How can a binder cover a helical surface where greasy side chains lie among polar and charged ones? Burying aromatic rings and aliphatic groups is generally favorable, but a lysine or glutamine buried alongside them needs a partner to make up for lost water. This was the problem posed to a nanobody by an HPt domain-containing protein from Flavobacteriaceae. All structures and outcomes here were computed by a predictive model, and real binding may differ.

Target sequence: MDLSFLEKFTGGDPLKMKKYIALYLDTATVLFNSIGEGIAAEDWEKVCANVHSLKPQITYMGLTNLSELLLKIEEKSKVQDTYSINEIFEQALVVHRQSKQVLEGYLET

Starting nanobody: EVQLVESGGGLVQAGGSLRLSCVASGIDIKFHLMAWYRQPPGNERDWVATIQGSITEYADSVKGRFTVSRDNAKNTLYLQMNSLEPEDTATYYCWDAFSQIWGQGTLVTVSS

Modelled complex:
Amino acid sequence: MDLSFLEKFTGGDPLKMKKYIALYLDTATVLFNSIGEGIAAEDWEKVCANVHSLKPQITYMGLTNLSELLLKIEEKSKVQDTYSINEIFEQALVVHRQSKQVLEGYLET
Amino acid sequence: EVQLVESGGGLVQAGGSLRLSCVASGIDIKFHLMAWYRQPPGNERDWVATIQGSITEYADSVKGRFTVSRDNAKNTLYLQMNSLEPEDTATYYCWDAFSQIWGQGTLVTVSS
């Protein structure tokens, strides 16, 4: 996790940083749930669209590992590789939950 | 492949209004951090307004007069400019933070 983009963009203002972090946490939760629903339904168009929408959000938070996993999910969705997507998504959920806990900690400071 | 195209600039009297549009192609801007900048003649490019999701922010010089908004169905970013002043004369650019792409700009001239 690297908040340097957000720090530069906000001028390091803690209140502005917390606003963007809170927006990310709300948005990411919705999009991860939608990706999970798409995978369960084998709706690969929905999976690809929601991954595409989530990528800029995680980029602004500097979540490089999560960005790499989502890129793989998007690639595998285009070729409908269900087994790989399920494994990669489980990894992405672990990283998402860990990063969420850290970002929620930033909101408490 | 990613393109931003501004439009809606022109000549307007002081106190008037204009609405600028920025049509995006090759990206879906719904979740992007987007901004308007302006470059007055002979000056550097200045930040005007930012939008990401429900968050909007404005430069002090335009606060209360300008409104940034987005129409996701049209993949278009807007800048509503009211109570225009000669100081608002500039080329206005939209910018996408994710792709770091700029539009070509649209000229706004405010006459006194």
């Amino acid at each position: 996790m690297d908040l340097s983009f957000l720090e530069k963009f906000t001028g390091g203002d803690p209140l502005k940083m917390k606003k963007y972090i809170a927006l990310y946490l709300d948005t990411a939760t919705v999009l991860f749930n939608s990706i999970g629903e798409g995978i369960a339904a084998e709706d690969w168009e929905k999976v690809c669209a929601n991954v595409h929408s989530l990528k800029p959000q995680i980029t602004y938070m500097g979540l490089t590992n999560l960005s790499e996993l989502l890129l793989k999910i998007e690639e595998k969705s285009k070729v409908q590789d269900t087994y790989s997507i399920n494994e990669i998504f489980e990894q992405a959920l672990v990283v998402h939950r860990q990063s969420k806990q850290v970002l929620e900690g930033y909101l408490e400071t | 492949e990613v393109q931003l195209v501004e439009s809606g600039g022109g000549l307007v009297q002081a106190g008037g209004s204009l609405r600028l549009s920025c049509v995006a192609s090759g990206i879906d801007i719904k979740f992007h951090l987007m901004a308007w900048y302006r470059q007055p003649p002979g000056n550097e490019r200045d930040w005007v307004a930012t939008i990401q999701g429900s968050i909007t922010e404005y430069a002090d010089s335009v606060k209360g007069r300008f409104t940034v908004s987005r129409d996701n169905a049209k993949n278009t970013l807007y800048l509503q400019m009211n109570s225009l002043e000669p100081e608002d004369t500039a080329t206005y650019y939209c910018w996408d933070a994710f792709s770091q792409i700029w539009g070509q700009g649209t000229l706004v001239t405010v006459s006194s």

Residues are numbered sequentially along each chain, without an antibody numbering scheme. At the start, the binder's CDR1 touched target residues including Phe9, Pro56, Gln57 and Tyr60. CDR2 covered the target's Lys19, Tyr20 and Leu23, while CDR3 reached its Pro56, Thr59 and Tyr60.

The replacement H32Y, in CDR1, was predicted to be neutral. Histidine and tyrosine both rested against the target's Pro56, so the larger ring found no new partner. The starting sequence remained the best design so far.

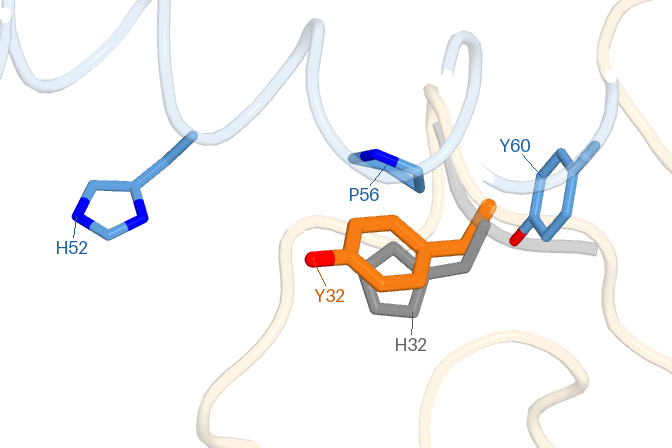
H32Y near the target's His52, Pro56 and Tyr60, with the old side chain gray, the new one orange and target residues blue. Only one of the repeated predictions is pictured each time, with dashes for its possible hydrogen bonds; the text follows the consensus of the predictions, so the two can differ.

G53W, in CDR2, was inferior by the score. Glycine had only grazed the target's Leu23, whereas tryptophan lay against Leu23, Thr27 and Gln57 and hydrogen-bonded to that glutamine. However, binder Ile55 lost target Tyr20, and binder Glu57 lost target Lys16. The bulky ring may have gained its contacts by displacing the rest of the loop.

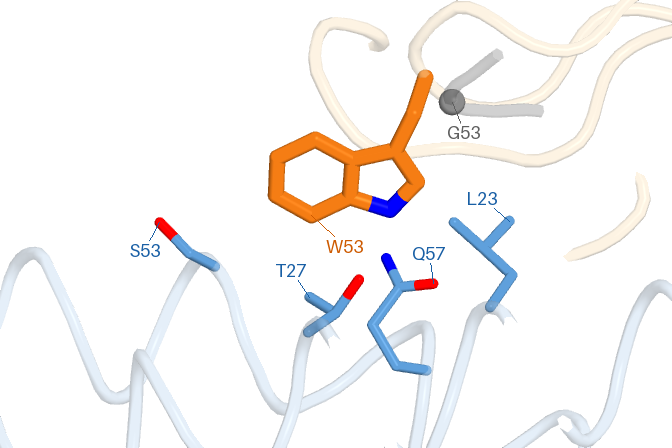
G53W with the target's Leu23, Thr27, Ser53 and Gln57.

E57Y was predicted to destabilize the complex greatly. This CDR2 glutamate had touched the target's Lys16 and formed a salt bridge with Lys19. The tyrosine variant could not be placed reliably, plausibly because a neutral ring cannot offset the lysines' positive charge.

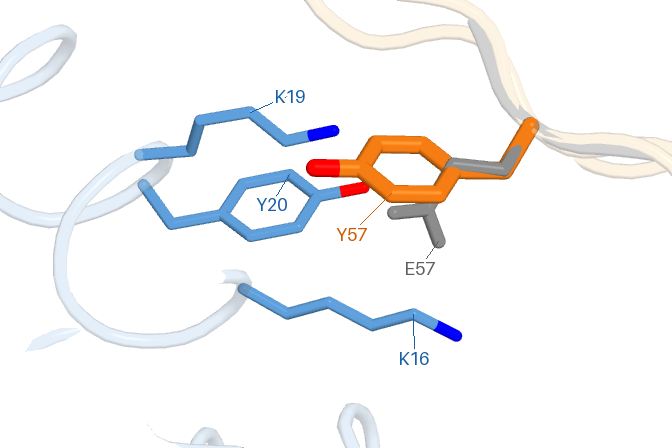
E57Y laid onto the earlier design's pose, beside the target's Lys16, Lys19 and Tyr20.

For I55N, also in CDR2, the predicted effect was strongly negative. Isoleucine had nestled against the target's Lys19, Tyr20 and Leu23, while asparagine left the binding arrangement uncertain. A small polar amide probably covers this largely nonpolar patch poorly.

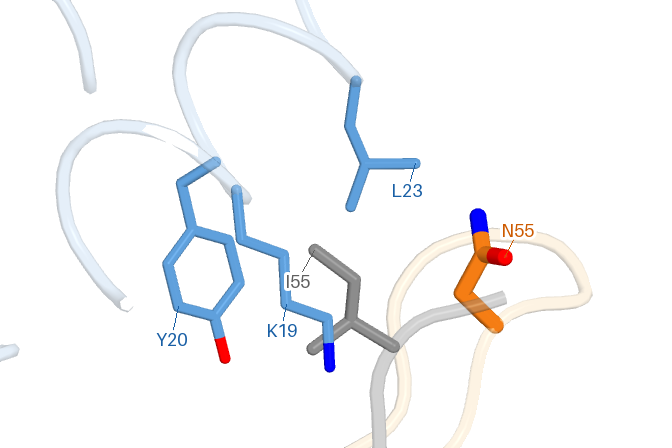
I55N with the target's Lys19, Tyr20 and Leu23.

F31I/Q52L was superior by the score and became the best design so far. In CDR1, Phe31 had touched the target's Thr27, Leu31, Ser53 and Gln57. Isoleucine instead met His52, Ser53 and Pro56, keeping the backbone hydrogen bond to Gln57. In CDR2, Leu52 retained glutamine's contacts with target Tyr20, Leu23 and Tyr60 but gave up its hydrogen bond to Gln57. Leucine may suit those hydrophobic neighbors better, although neither replacement can be credited separately.

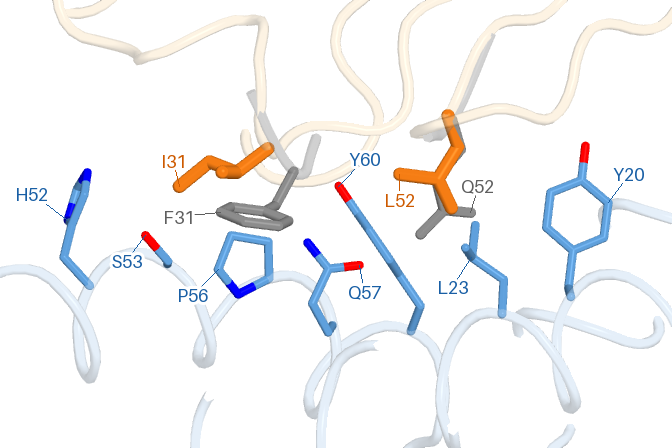
F31I/Q52L among the target's Tyr20, Leu23, His52, Ser53, Pro56, Gln57 and Tyr60.

I31K/I55L was predicted to be highly deleterious. Binder Ile31 had lain against target His52, Ser53 and Pro56, and binder Ile55 against Lys19, Tyr20 and Leu23. The variant gave no dependable model of the complex. Burying a charge at 31 could have been costly, but so could the altered branching at 55.

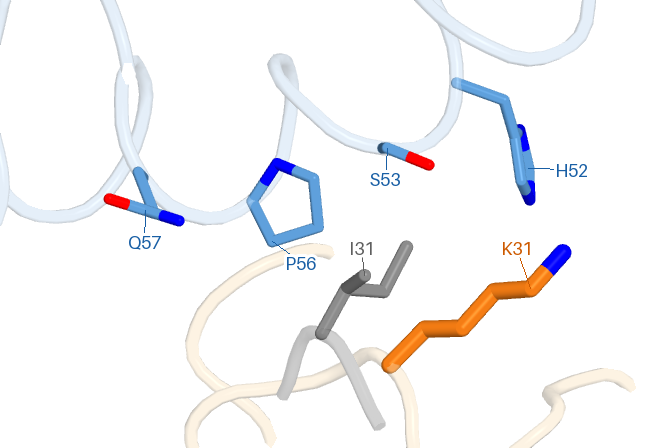
I31K with the target's His52, Ser53, Pro56 and Gln57.

The predicted effect of F98Y, in CDR3, was positive, and it was carried forward alongside F31I/Q52L. Both rings contacted the target's Pro56, Thr59 and Tyr60. The added hydroxyl may suit a partly exposed position, but the contacts themselves did not explain the gain.

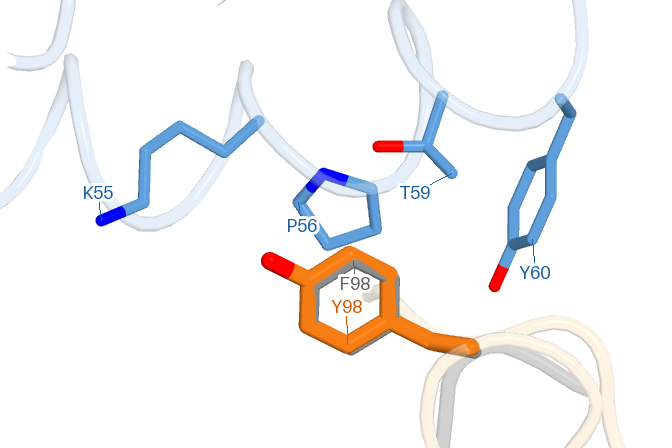
F98Y beside the target's Lys55, Pro56, Thr59 and Tyr60.

H32Y, tried on this updated binder, was far inferior by the score. Either ring still touched the target's Pro56, so the contacts offered no explanation. A replacement that had been neutral earlier evidently depended on its context, which now included new side chains at binder positions 31, 52 and 98.

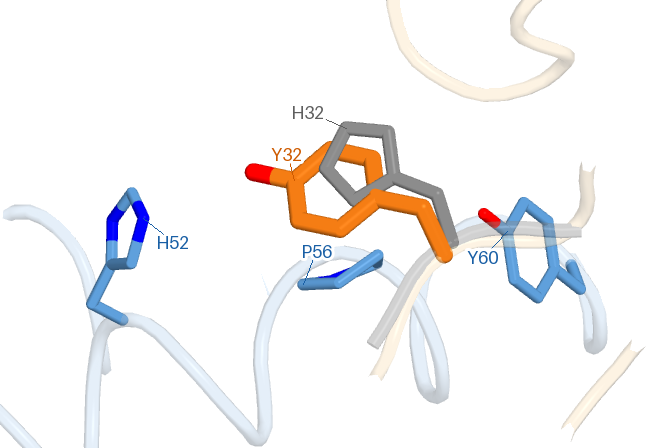
H32Y with the target's His52, Pro56 and Tyr60.

Y98P was predicted to destabilize the complex severely. Tyrosine had covered the target's Pro56, Thr59 and Tyr60, and with proline the binder's position became uncertain. Proline removes the aromatic surface and constrains the backbone, either of which might have upset CDR3.

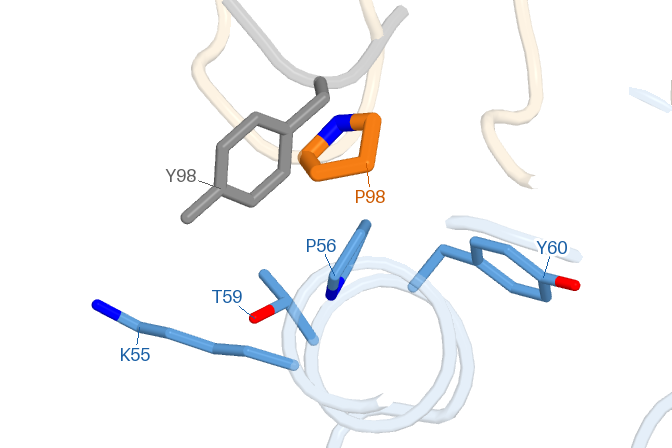
Y98P near the target's Lys55, Pro56, Thr59 and Tyr60.

L33F/L52M had a strongly negative predicted effect. In CDR1, Phe33 kept leucine's contacts with target Phe5, Phe9 and Tyr60, including the backbone hydrogen bond to Tyr60, and added Tyr20. Binder Met52 met the same partners as leucine had. Yet binder Ile31 lost the target's His52 and Pro56, suggesting that extra bulk or length had shifted CDR1.

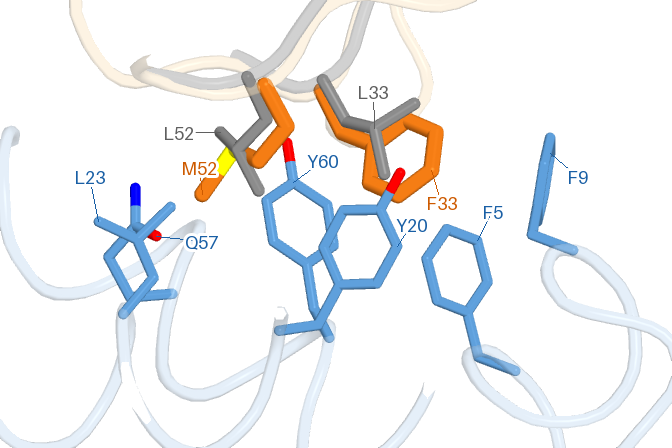
L33F/L52M among the target's Phe5, Phe9, Tyr20, Leu23, Gln57 and Tyr60.

By the score, I55F/E57F was much inferior to the best design so far. Binder Ile55 had covered target Lys19, Tyr20 and Leu23. Binder Glu57 had touched Lys16, paired with Lys19 and, by this stage, hydrogen-bonded to Tyr20. No reliable complex emerged with the two phenylalanines. A phenyl ring can make neither of glutamate's polar bonds, though this design alone could not apportion the blame.

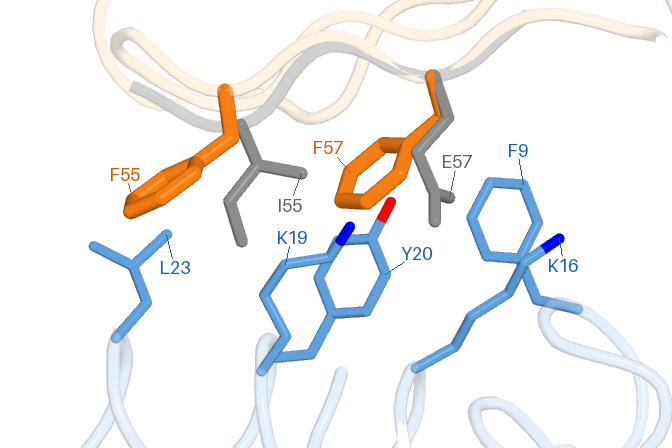
I55F/E57F laid onto the earlier design's pose, with the target's Phe9, Lys16, Lys19, Tyr20 and Leu23.

L52M/A97I was predicted to be very deleterious. Binder Leu52 had contacted the target's Tyr20, Leu23 and Tyr60, and Ala97 in CDR3 had touched its Phe5. The model could not settle on an arrangement for the variant. Isoleucine may have crowded the alanine's space, but methionine at 52 had now appeared in two unfavorable pairs and was also suspect.

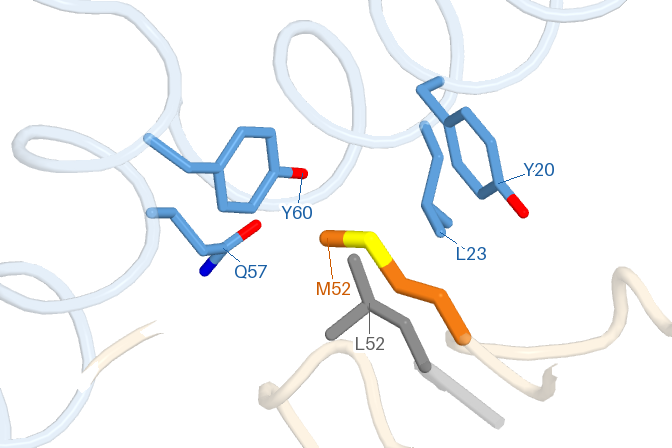
L52M with the target's Tyr20, Leu23, Gln57 and Tyr60.

For L33N/L52R, the predicted effect was sharply negative. These binder leucines had together covered the target's Phe5, Phe9, Tyr20, Leu23 and Tyr60, and without them the docking was doubtful. An amide and a charged guanidinium group would probably pay heavily to shed water against so hydrophobic a surface.

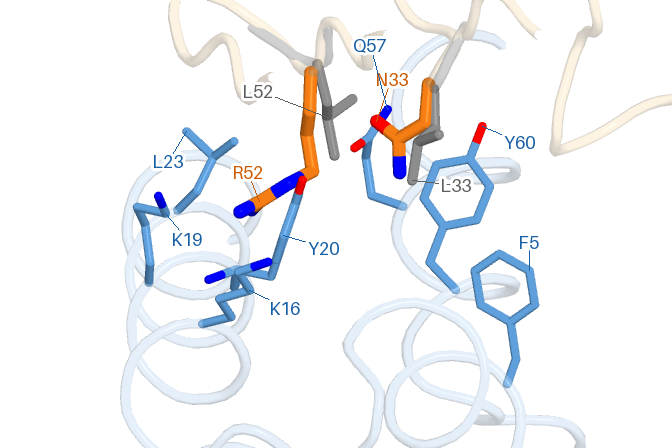
L33N/L52R laid onto the earlier design's pose, near the target's Phe5, Lys16, Lys19, Tyr20, Leu23, Gln57 and Tyr60.

I31D/E57F was predicted to destabilize the complex markedly. It put a carboxylate where binder Ile31 had met target His52, Ser53 and Pro56, and removed the one that had bonded to target Lys19 and Tyr20. No trustworthy placement resulted, and either mismatch could have been responsible.

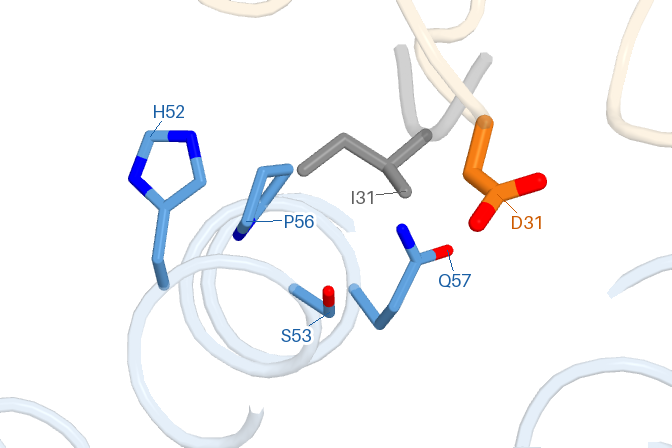
I31D laid onto the earlier design's pose, with the target's His52, Ser53, Pro56 and Gln57.

H32W proved far inferior by the score. Histidine had rested on the target's Pro56, whereas the tryptophan variant had no well-defined position. Together with the tyrosine results, this suggested that a larger ring offered nothing here and was poorly tolerated in the updated binder.

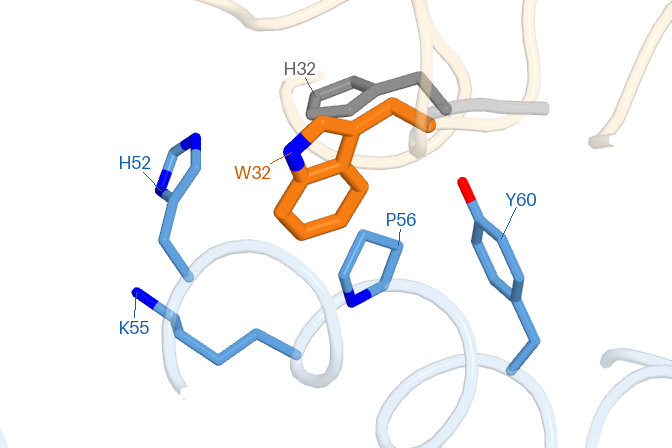
H32W beside the target's His52, Lys55, Pro56 and Tyr60.

Y98L was predicted to be deleterious. Leucine still reached the target's Pro56, Thr59 and Tyr60, but binder Ile31 lost its backbone hydrogen bond to target Gln57. A flat ring at 98 may help seat the binder so that CDR1 can make this bond.

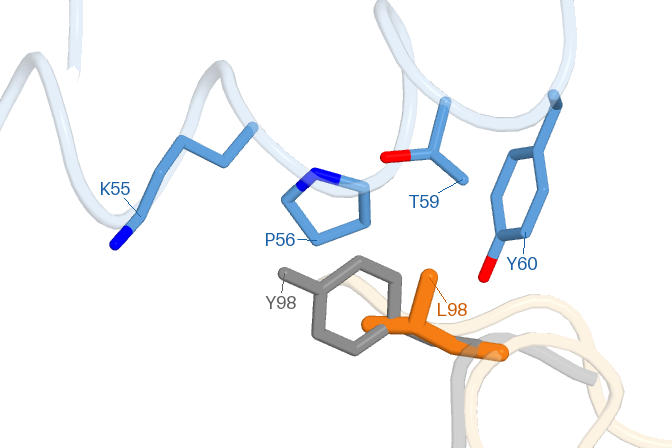
Y98L with the target's Lys55, Pro56, Thr59 and Tyr60.

I55F on its own was predicted to be beneficial and was kept. Phenylalanine retained isoleucine's contacts with target Tyr20 and Leu23 while releasing Lys19. Binder Leu33 gained target Tyr20 and binder Ala97 gained Tyr60, whereas binder Leu52 lost both tyrosines. The ring apparently suited this hydrophobic patch and redistributed the packing around it. The result also pointed to E57F as the harmful replacement in I55F/E57F.

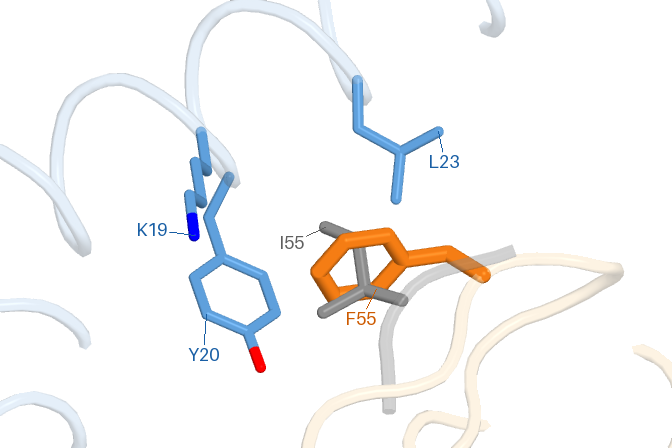
I55F beside the target's Lys19, Tyr20 and Leu23.

The best design overall carried F31I/Q52L/I55F/F98Y. It was far superior to the start by the score, and its interface was predicted with confidence.

Final nanobody: EVQLVESGGGLVQAGGSLRLSCVASGIDIKIHLMAWYRQPPGNERDWVATILGSFTEYADSVKGRFTVSRDNAKNTLYLQMNSLEPEDTATYYCWDAYSQIWGQGTLVTVSS

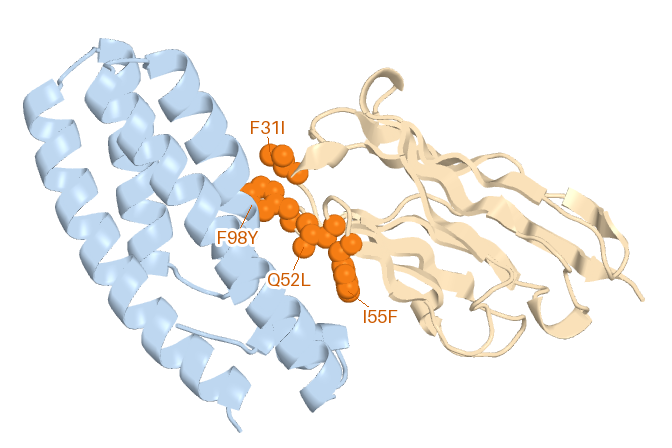
The whole final complex, with the target pale blue, the binder pale orange and side chains that differ from the start as orange spheres.

For this target, the predictions favored hydrophobic coverage with a few well-placed polar bonds. The binder's Leu33, Thr50, Trp95 and Ala97 together covered the target's aromatic Phe5, Phe9, Tyr20 and Tyr60. Binder Leu52 and Phe55 met target Leu23, with Phe55 also reaching Tyr20. Around the target's Pro56, the preferred binder residues were isoleucine at 31, the modest histidine ring at 32 and an aromatic ring, best tyrosine, at 98. Glutamate at binder position 57 supplied a salt bridge to target Lys19 and a hydrogen bond to Tyr20, while the backbone at binder positions 31 and 33 bonded to target Gln57 and Tyr60.

The predictions argued against exchanging binder Glu57 for an aromatic residue, enlarging His32, or placing tryptophan at 53, asparagine at 55, or proline or leucine at 98. Charged or polar replacements at 31, 33 and 52, methionine at 52 and extra bulk at 33 or 97 were also disfavored, though only in paired designs. Added contacts were no guarantee of a predicted gain, especially when neighboring residues lost theirs.